The target is a phage protein from Vibrio: MTIKAIQVQRDLEGYWTHPDFPDLGENATWDEFKAHFTAQGLSLDVVWFENDAPEALVDAFFEDGETNIASWEPSKPMDEAFLLSIHDTEEGPLCLWAVPMEQNSGSSGIQAASKAAETPD

The starting design is a 75-residue minibinder: QEIPFFFIIFFRKFPREFRPVIRELRRERYRAIKRLGGRRKGREYRARSREFREIFRERFAAKLRALRFRLRLRQ

Here is the predicted structure of the unmutated complex.
Amino acid sequence: MTIKAIQVQRDLEGYWTHPDFPDLGENATWDEFKAHFTAQGLSLDVVWFENDAPEALVDAFFEDGETNIASWEPSKPMDEAFLLSIHDTEEGPLCLWAVPMEQNSGSSGIQAASKAAETPD
Amino acid sequence: QEIPFFFIIFFRKFPREFRPVIRELRRERYRAIKRLGGRRKGREYRARSREFREIFRERFAAKLRALRFRLRLRQ
Repeated sequence: MTIKAIQVQRDLEGYWTHPDFPDLGENATWDEFKAHFTAQGLSLDVVWFENDAPEALVDAFFEDGETNIASWEPSKPMDEAFLLSIHDTEEGPLCLWAVPMEQNSGSSGIQAASKAAETPD
Repeated sequence: QEIPFFFIIFFRKFPREFRPVIRELRRERYRAIKRLGGRRKGREYRARSREFREIFRERFAAKLRALRFRLRLRQ
């Protein structure tokens, strides 16, 4: 079974999770999570809200406790990427992108496959 | 394994008792990064963000362990 791109519909505060987002249990590691997608020919790219969103919004979130991030438009790493989630974590919101691993289109190339496992630059 | 499952854990799945601690720690981390200046999309800022996430993760784990211990004693 292969997760597919679908139309994203963020909730009122700007969060969204793909309905086929895997539940690998609380003991799954990041490496196991990545492997789930590698088996489907997908790599992962993480875009952190703190690094990507407008400064005023990031300040409101972390300083003032604002939870509405609907105005954040997460940067897409390449044309073929599709969203898996926009969700809050213990370290703040992140956006998770699925990236087809055999890209020959010559798009941005900003992200290498190995970079999907780490925080954005 | 450098990071336990919480790296991909949705914030809403943390017990309600942990959420204020999480918010305070991530505010503290954010303020620490901000004091060093620089543009949020710059290479240096992003590197600092990664570094501070690792540093604060250790403090965070310690506080969560202490909180779980205290909650268990109330049971």

The site has two kinds of surface. One is strongly acidic, taking in the target's Glu50, Asp59 and Glu63 in helices, Asp88 on a strand, and Glu90 and Glu91 in the loop that follows. The binder faces it with two arginine-rich helices. The other is aromatic, including the target's Phe21, Trp30 and Phe33, and meets the binder's greasy N-terminal loop. All structures and outcomes here are computed by a model, not measured.

The first variant has glutamate in place of Pro4, isoleucine in place of Phe7 and asparagine in place of Arg26, and is predicted to be harmless. In the binder's first helix, Arg26 lies against the target's Phe61 and Phe62 and forms a salt bridge with Asp88. Asparagine gives up that bridge but hydrogen-bonds to the target's Glu90 backbone, while the new isoleucine gains a backbone hydrogen bond to the target's His87. Position 4 makes no lasting contact. Gains may offset losses, and the starting design remains the current lead.

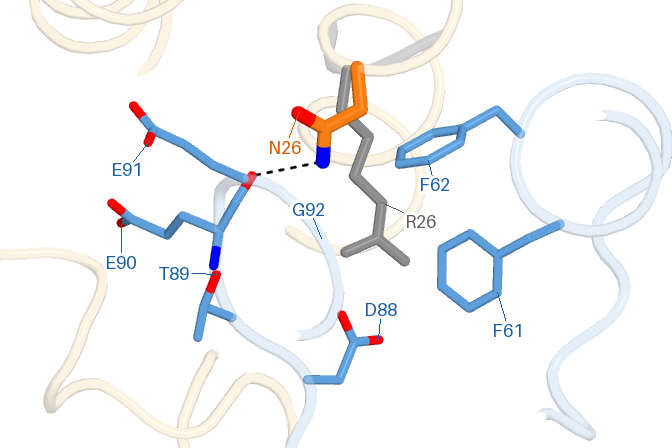
Asparagine (orange) in place of Arg26 (gray), with target residues in blue, including Phe62, Asp88 and Glu90. Throughout, dashed lines are the polar contacts of just the one model drawn; only those that persist from model to model count as bonds in the text.

With serine in place of Arg26, tyrosine in place of Gly42 and tyrosine in place of Arg53, the modelled interface deteriorates sharply. The changes remove the arginine paired with the target's Asp88 and another resting on its Trp48 and Glu91. The binder can no longer be placed reliably, so the new contacts are unknown.

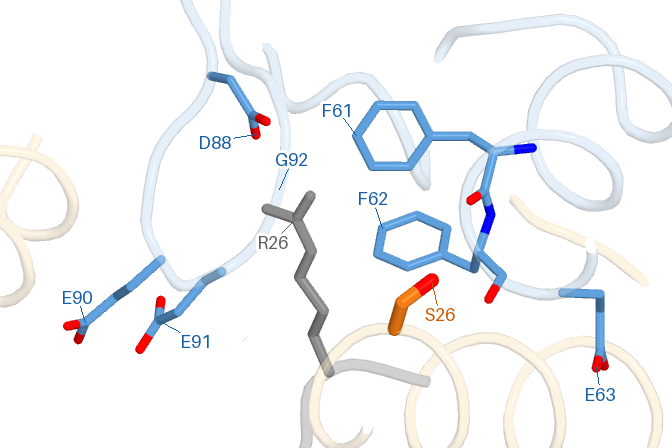
Serine in place of Arg26, overlaid on the earlier design's pose near the target's Phe61, Phe62 and Asp88.

Alanine in place of Arg46 and arginine in place of Ala47 leave the modelled interface essentially unchanged. Arg46 lies against the target's Asn51 and Asp121, whereas alanine only grazes Glu118. Binder position 47 has no steady partner either way, so this stretch of the second helix seems tolerant. Neither change is kept.

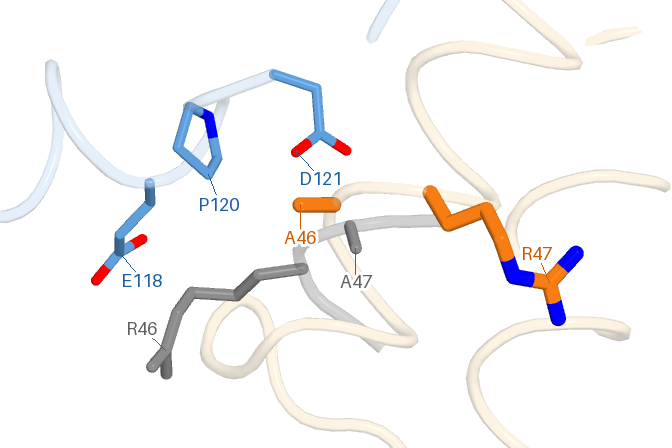
Alanine in place of Arg46 and arginine in place of Ala47 near the target's Glu118 and Asp121, with the old binder overlaid on the new pose.

Glutamate in place of Pro4, arginine in place of Ile9 and valine in place of Phe11 are together predicted to be helpful. Ile9 only brushes the target, while arginine settles against its Glu90, plausibly a better chemical match. Valine preserves the backbone hydrogen bond to the target's Asp88 and the packing against Asp88 and Thr89, so these need no aromatic ring. Position 4 still has no partner. All three changes carry forward into the current lead.

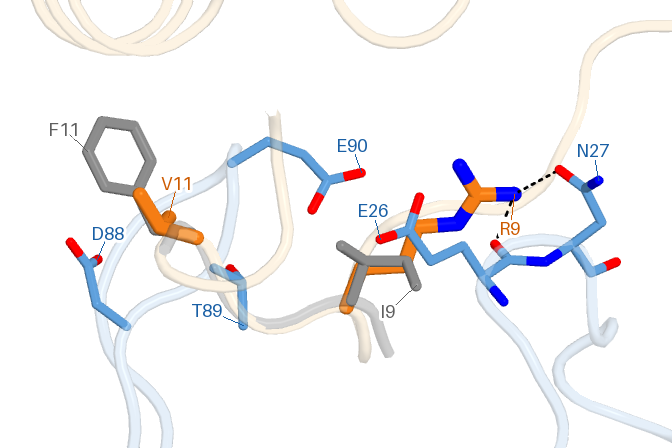
Valine in place of Phe11 and arginine in place of Ile9, beside the target's Asp88, Thr89 and Glu90.

Alanine in place of Lys13, lysine in place of Arg31 and methionine in place of Arg50 are predicted to be harmful. Arg31 forms a salt bridge with the target's Glu63, which lysine hardly reaches despite having the same charge. The other two changes remove faint contacts and some positive charge, which may also matter against so acidic a protein.

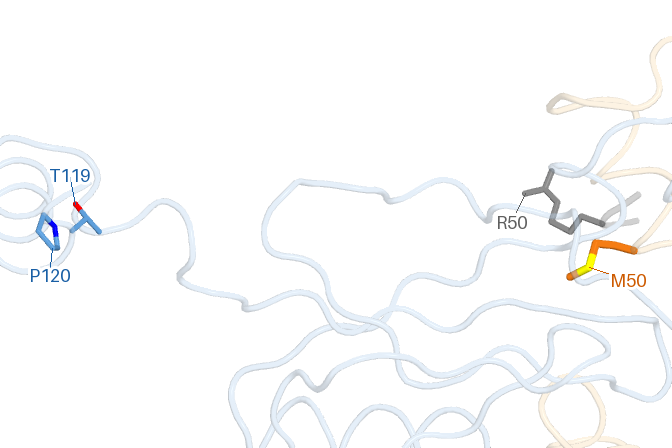
Methionine in place of Arg50, near the target's Thr119 and Pro120.

With glutamate in place of Arg53 and tyrosine in place of Arg68, the modelled interface deteriorates. Arg53 rests on the target's Trp48 and Glu91, and its replacement puts a negative charge beside Glu91, making repulsion a likely contributor. The binder's Arg29 also loses its hydrogen bond to that glutamate's backbone, while tyrosine gives up a glancing contact with the target's Glu26.

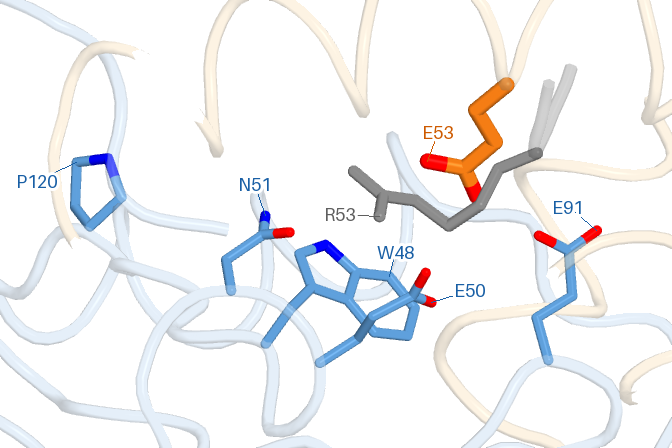
Glutamate in place of Arg53, beside the target's Trp48 and Glu91.

Next come phenylalanine in place of Ile8 and phenylalanine in place of Arg40, a pair predicted to be harmful. Ile8 touches the target's Phe33 and makes a backbone hydrogen bond to His87, whereas the ring meets Trp30 instead. Position 40 lets go of the target's Glu55, the binder shifts, and its Arg57 loses a salt bridge to the target's Glu91. Either change could be responsible.

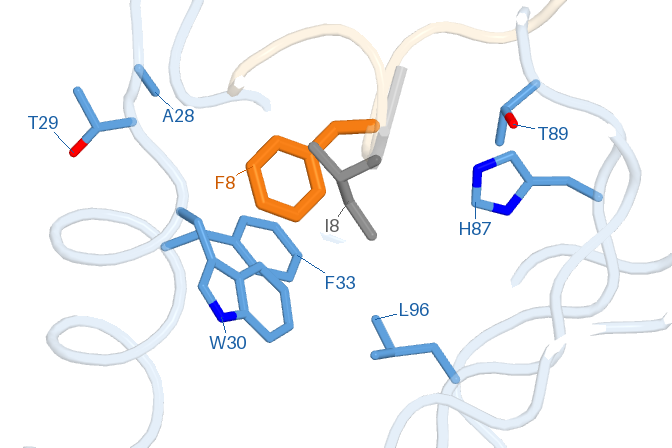
Phenylalanine in place of Ile8, among the target's Trp30, Phe33 and His87.

Leucine in place of Arg26, glutamate in place of Tyr45 and leucine in place of Arg50 are predicted to be very harmful. No dependable bound arrangement emerges. Leucine cannot reproduce Arg26's bridge to the target's Asp88, and an acid replaces the tyrosine that hydrogen-bonds to the target's Glu50. Every change also makes the binder less positive, which probably suits this site poorly.

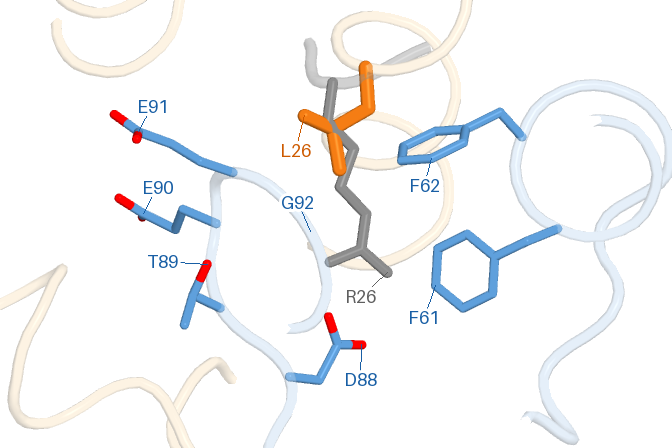
Leucine in place of Arg26, with the target's Phe61, Phe62 and Asp88.

Given leucine in place of Ile22 and glutamine in place of Arg29, the modelled interface deteriorates. Leucine sits against the target's Glu90 as isoleucine does. Arg29, however, bridges to the target's Glu50 and hydrogen-bonds to its Glu91 backbone, while neutral glutamine merely skims Glu91. The binder also moves. Losing the arginine looks the likelier cause, though it is not tested alone.

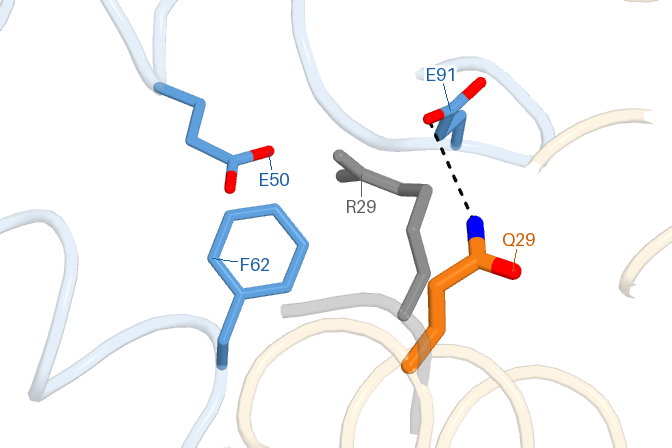
Glutamine in place of Arg29, near the target's Glu50, Phe62 and Glu91.

A variant with glutamine in place of Arg31, threonine in place of Arg40 and tryptophan in place of Glu54 is predicted to be harmful. Glutamine loses the salt bridge to the target's Glu63, threonine loses touch with its Glu55, and tryptophan finds no partner. The long, charged arginines appear better suited to reaching this acidic helix.

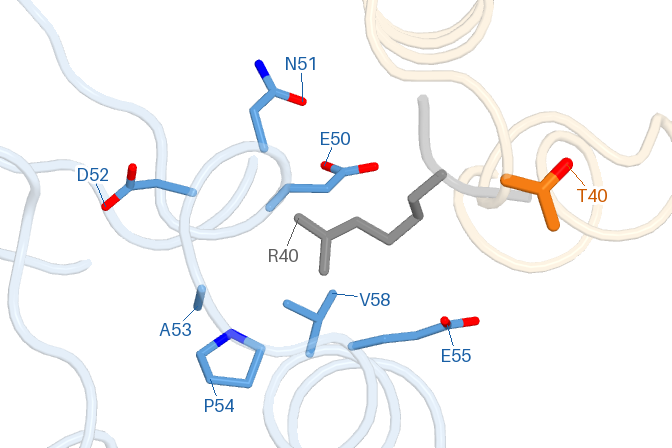
Threonine in place of Arg40, near the target's Asp52, Glu55 and Val58.

With alanine in place of Leu36 and arginine in place of Phe60, the modelled interface improves. Phe60 offers the target's Glu90 only a nonpolar ring, whereas arginine lies along both Glu90 and Glu91 and forms salt bridges with them. Binder position 36 has no steady contact before or after, so the charge pairing is the likelier explanation, though alanine may contribute indirectly. Both changes join the current lead.

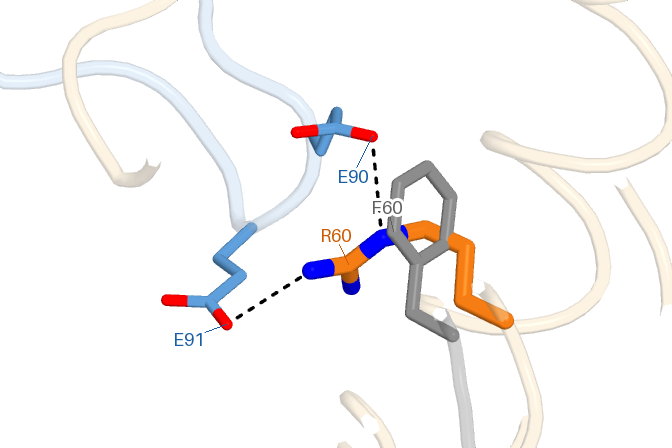
Arginine in place of Phe60, beside the target's Glu90 and Glu91.

Alanine in place of Phe6, glycine in place of Lys41 and methionine in place of Arg53 are predicted to be harmful as a set. Position 6 makes only marginal contact either way. Glycine loses the lysine's hydrogen bond to the target's Ala53 backbone and may loosen the binder's loop. Methionine still touches the target's Glu91, without the salt bridge or the contact with Trp48. These effects cannot be separated here.

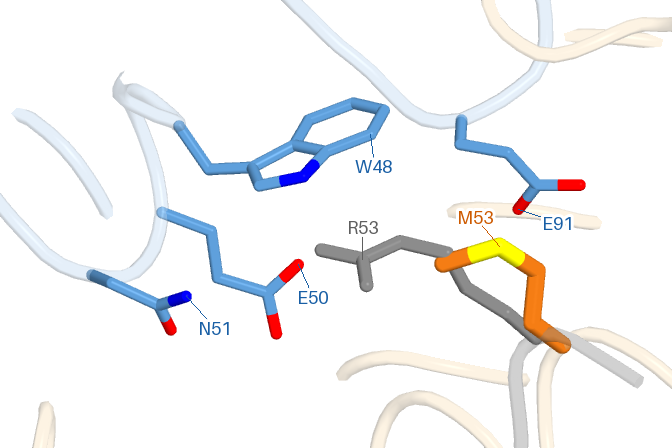
Methionine in place of Arg53, near the target's Trp48 and Glu91.

Arginine in place of Glu2 and leucine in place of Phe5 are predicted to be harmless. Position 2 has no steady partner with either charge. Phe5 leans on the target's Ala28 and Thr29, and leucine finds an apparently comparable seat along Glu26, Asn27 and Ala28. The current lead stays as it is.

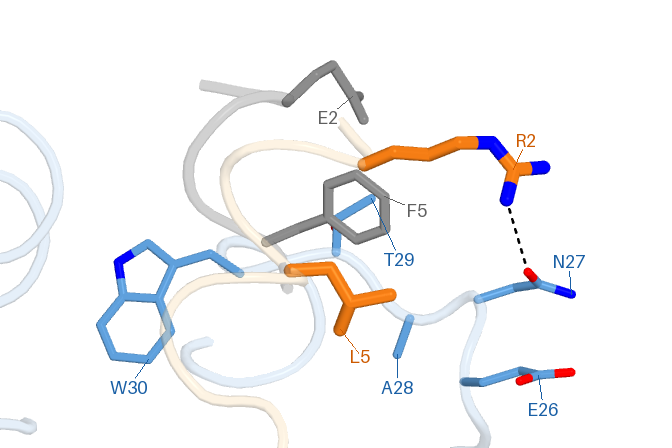
Leucine in place of Phe5 and arginine in place of Glu2, with the target's Glu26 through Trp30.

With tyrosine in place of Arg29 and histidine in place of Arg60, the modelled interface deteriorates greatly. Tyrosine reaches the target's Glu50, but with a hydrogen bond instead of a salt bridge. Histidine, shorter and mostly neutral, loses hold of the target's Glu90 and Glu91. Polar side chains seem to be poor substitutes for positive charges here.

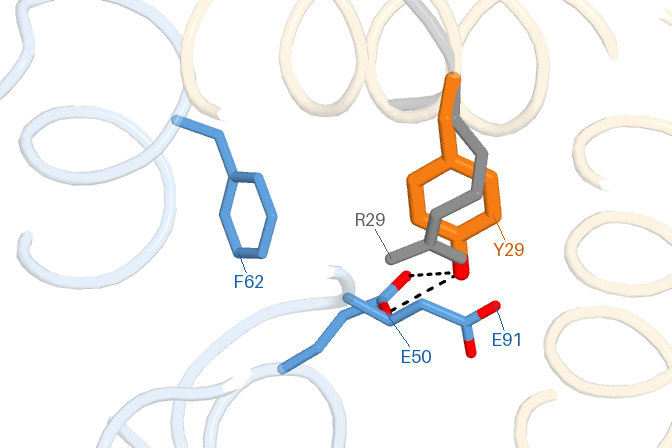
Tyrosine in place of Arg29, beside the target's Glu50, Phe62 and Glu91.

Leucine in place of Glu2, proline in place of Arg53 and lysine in place of Arg57 are predicted to be strongly harmful. Both arginines form salt bridges with the target's Glu91, but none of the new residues keeps a steady contact, and the binder changes position. Proline may also distort the second helix, since it cannot donate a backbone hydrogen bond.

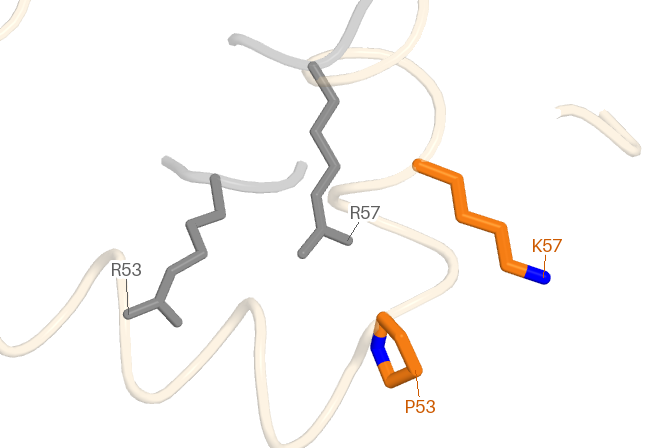
Proline in place of Arg53 and lysine in place of Arg57, with the old binder overlaid on the new pose and no target residue near enough to draw.

With valine in place of Leu25 and methionine in place of Arg53, the modelled interface improves. Methionine gives up the salt bridge but this time lies against both the target's Trp48 and Glu91, suggesting that packing can suffice there. Valine makes no steady contact, while the binder's Arg27 gains a bridge to the target's Glu63. The same methionine appears in an earlier variant that fares worse, so the accompanying changes seem to matter. Both changes enter the current lead.

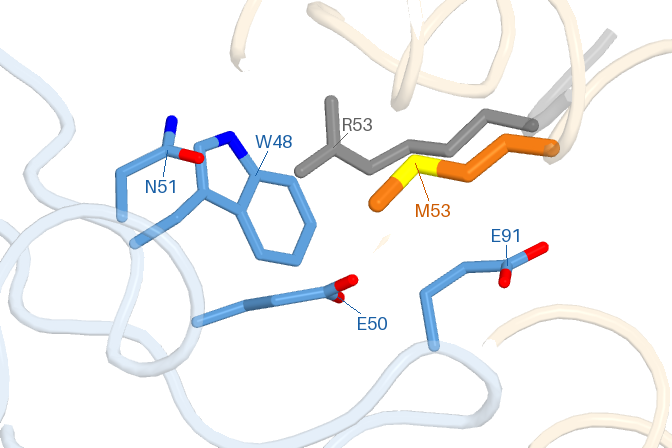
Methionine in place of Arg53, with the target's Trp48, Glu50, Asn51 and Glu91.

Leucine in place of Arg31 and aspartate in place of Lys34 are predicted to be very harmful. Both original residues form salt bridges with the target's Glu63, and the lysine also pairs with its Asp59. Neither replacement holds a contact, and the binder shifts. Aspartate probably adds repulsion to the loss of attraction.

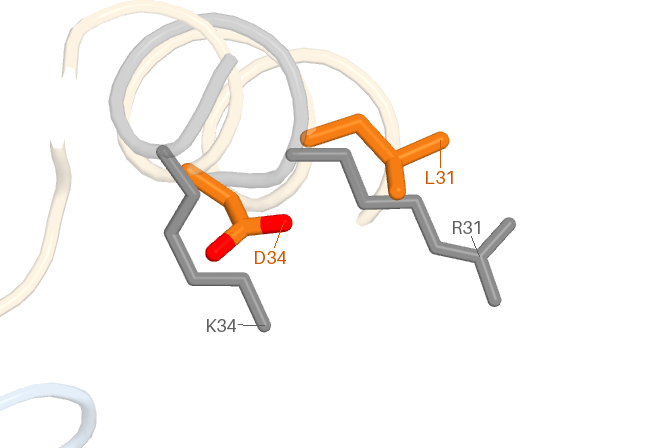
Aspartate in place of Lys34 and leucine in place of Arg31, with the old binder overlaid on the new pose and no target residue close enough to show.

Given histidine in place of Ile22, tyrosine in place of Arg26 and lysine in place of Arg60, the modelled interface deteriorates sharply. Histidine still meets the target's Glu90. Tyrosine packs broadly but trades the salt bridge with the target's Asp88 for a hydrogen bond, and lysine bridges to Glu90 without Glu91. The binder's Arg9 and Arg27 lose their bridges too. Wider packing apparently cannot repay so much lost charge pairing.

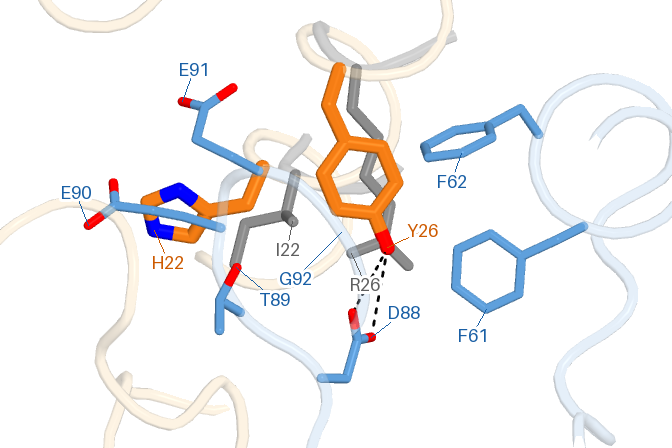
Tyrosine in place of Arg26 and histidine in place of Ile22, near the target's Phe61, Phe62, Asp88 and Glu90.

Tryptophan in place of Arg29 and glutamate in place of Tyr30 are predicted to be severely harmful. The model finds no trustworthy placement for this binder. In the current lead, Arg29 pairs with the target's Glu50 and Glu91, while Tyr30 covers the target's Val58 and Phe62 and hydrogen-bonds to Asp59. A bulky neutral ring and an acid among acids probably fill those roles poorly.

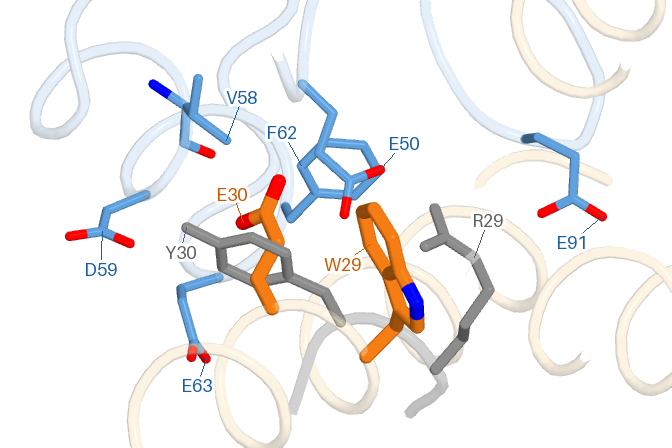
Glutamate in place of Tyr30 and tryptophan in place of Arg29, overlaid on the earlier design's pose near the target's Glu50, Asp59 and Phe62.

The best design overall, with a modelled interface far better than the starting one, is: QEIEFFFIRFVRKFPREFRPVIREVRRERYRAIKRAGGRRKGREYRARSREFMEIFRERRAAKLRALRFRLRLRQ

It carries seven changes: Glu4, Arg9, Val11, Val25, Ala36, Met53 and Arg60.

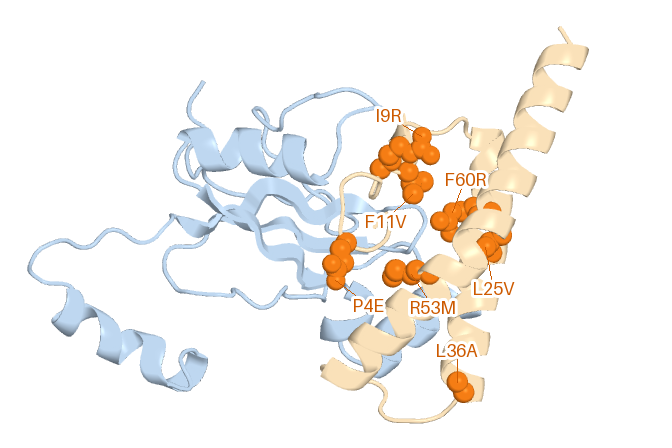
The final complex, with the target pale blue, the binder pale orange and side chains that differ from the start as orange spheres.

For this target, the predictions favor positive side chains placed where they can reach particular acids. In the binder's first helix, that means Arg29 for the target's Glu50 and Glu91, and Arg31 and Lys34 for the target's helix bearing Asp59 and Glu63, with the binder's Tyr30 supplying a ring and a hydrogen bond between them. Arginine at position 26 suits the target's Asp88 and nearby phenylalanines, although asparagine is tolerated in one combination. Arginines at positions 9 and 60, each introduced alongside other changes, engage the target's Glu90 loop.

The predictions also favor hydrophobic residues at binder positions 6, 8, 10 and 11, with the loop's backbone bonded to the target's His87 and Asp88, and a long, flexible side chain at position 53 against the target's Trp48. They disfavor combinations that point acids at the acidic surface, put proline in the second helix, or replace the central salt-bridging residues with neutral ones. Even lysine does not reproduce arginine's modelled contacts at positions 31, 57 and 60, so reach and shape appear to matter along with charge.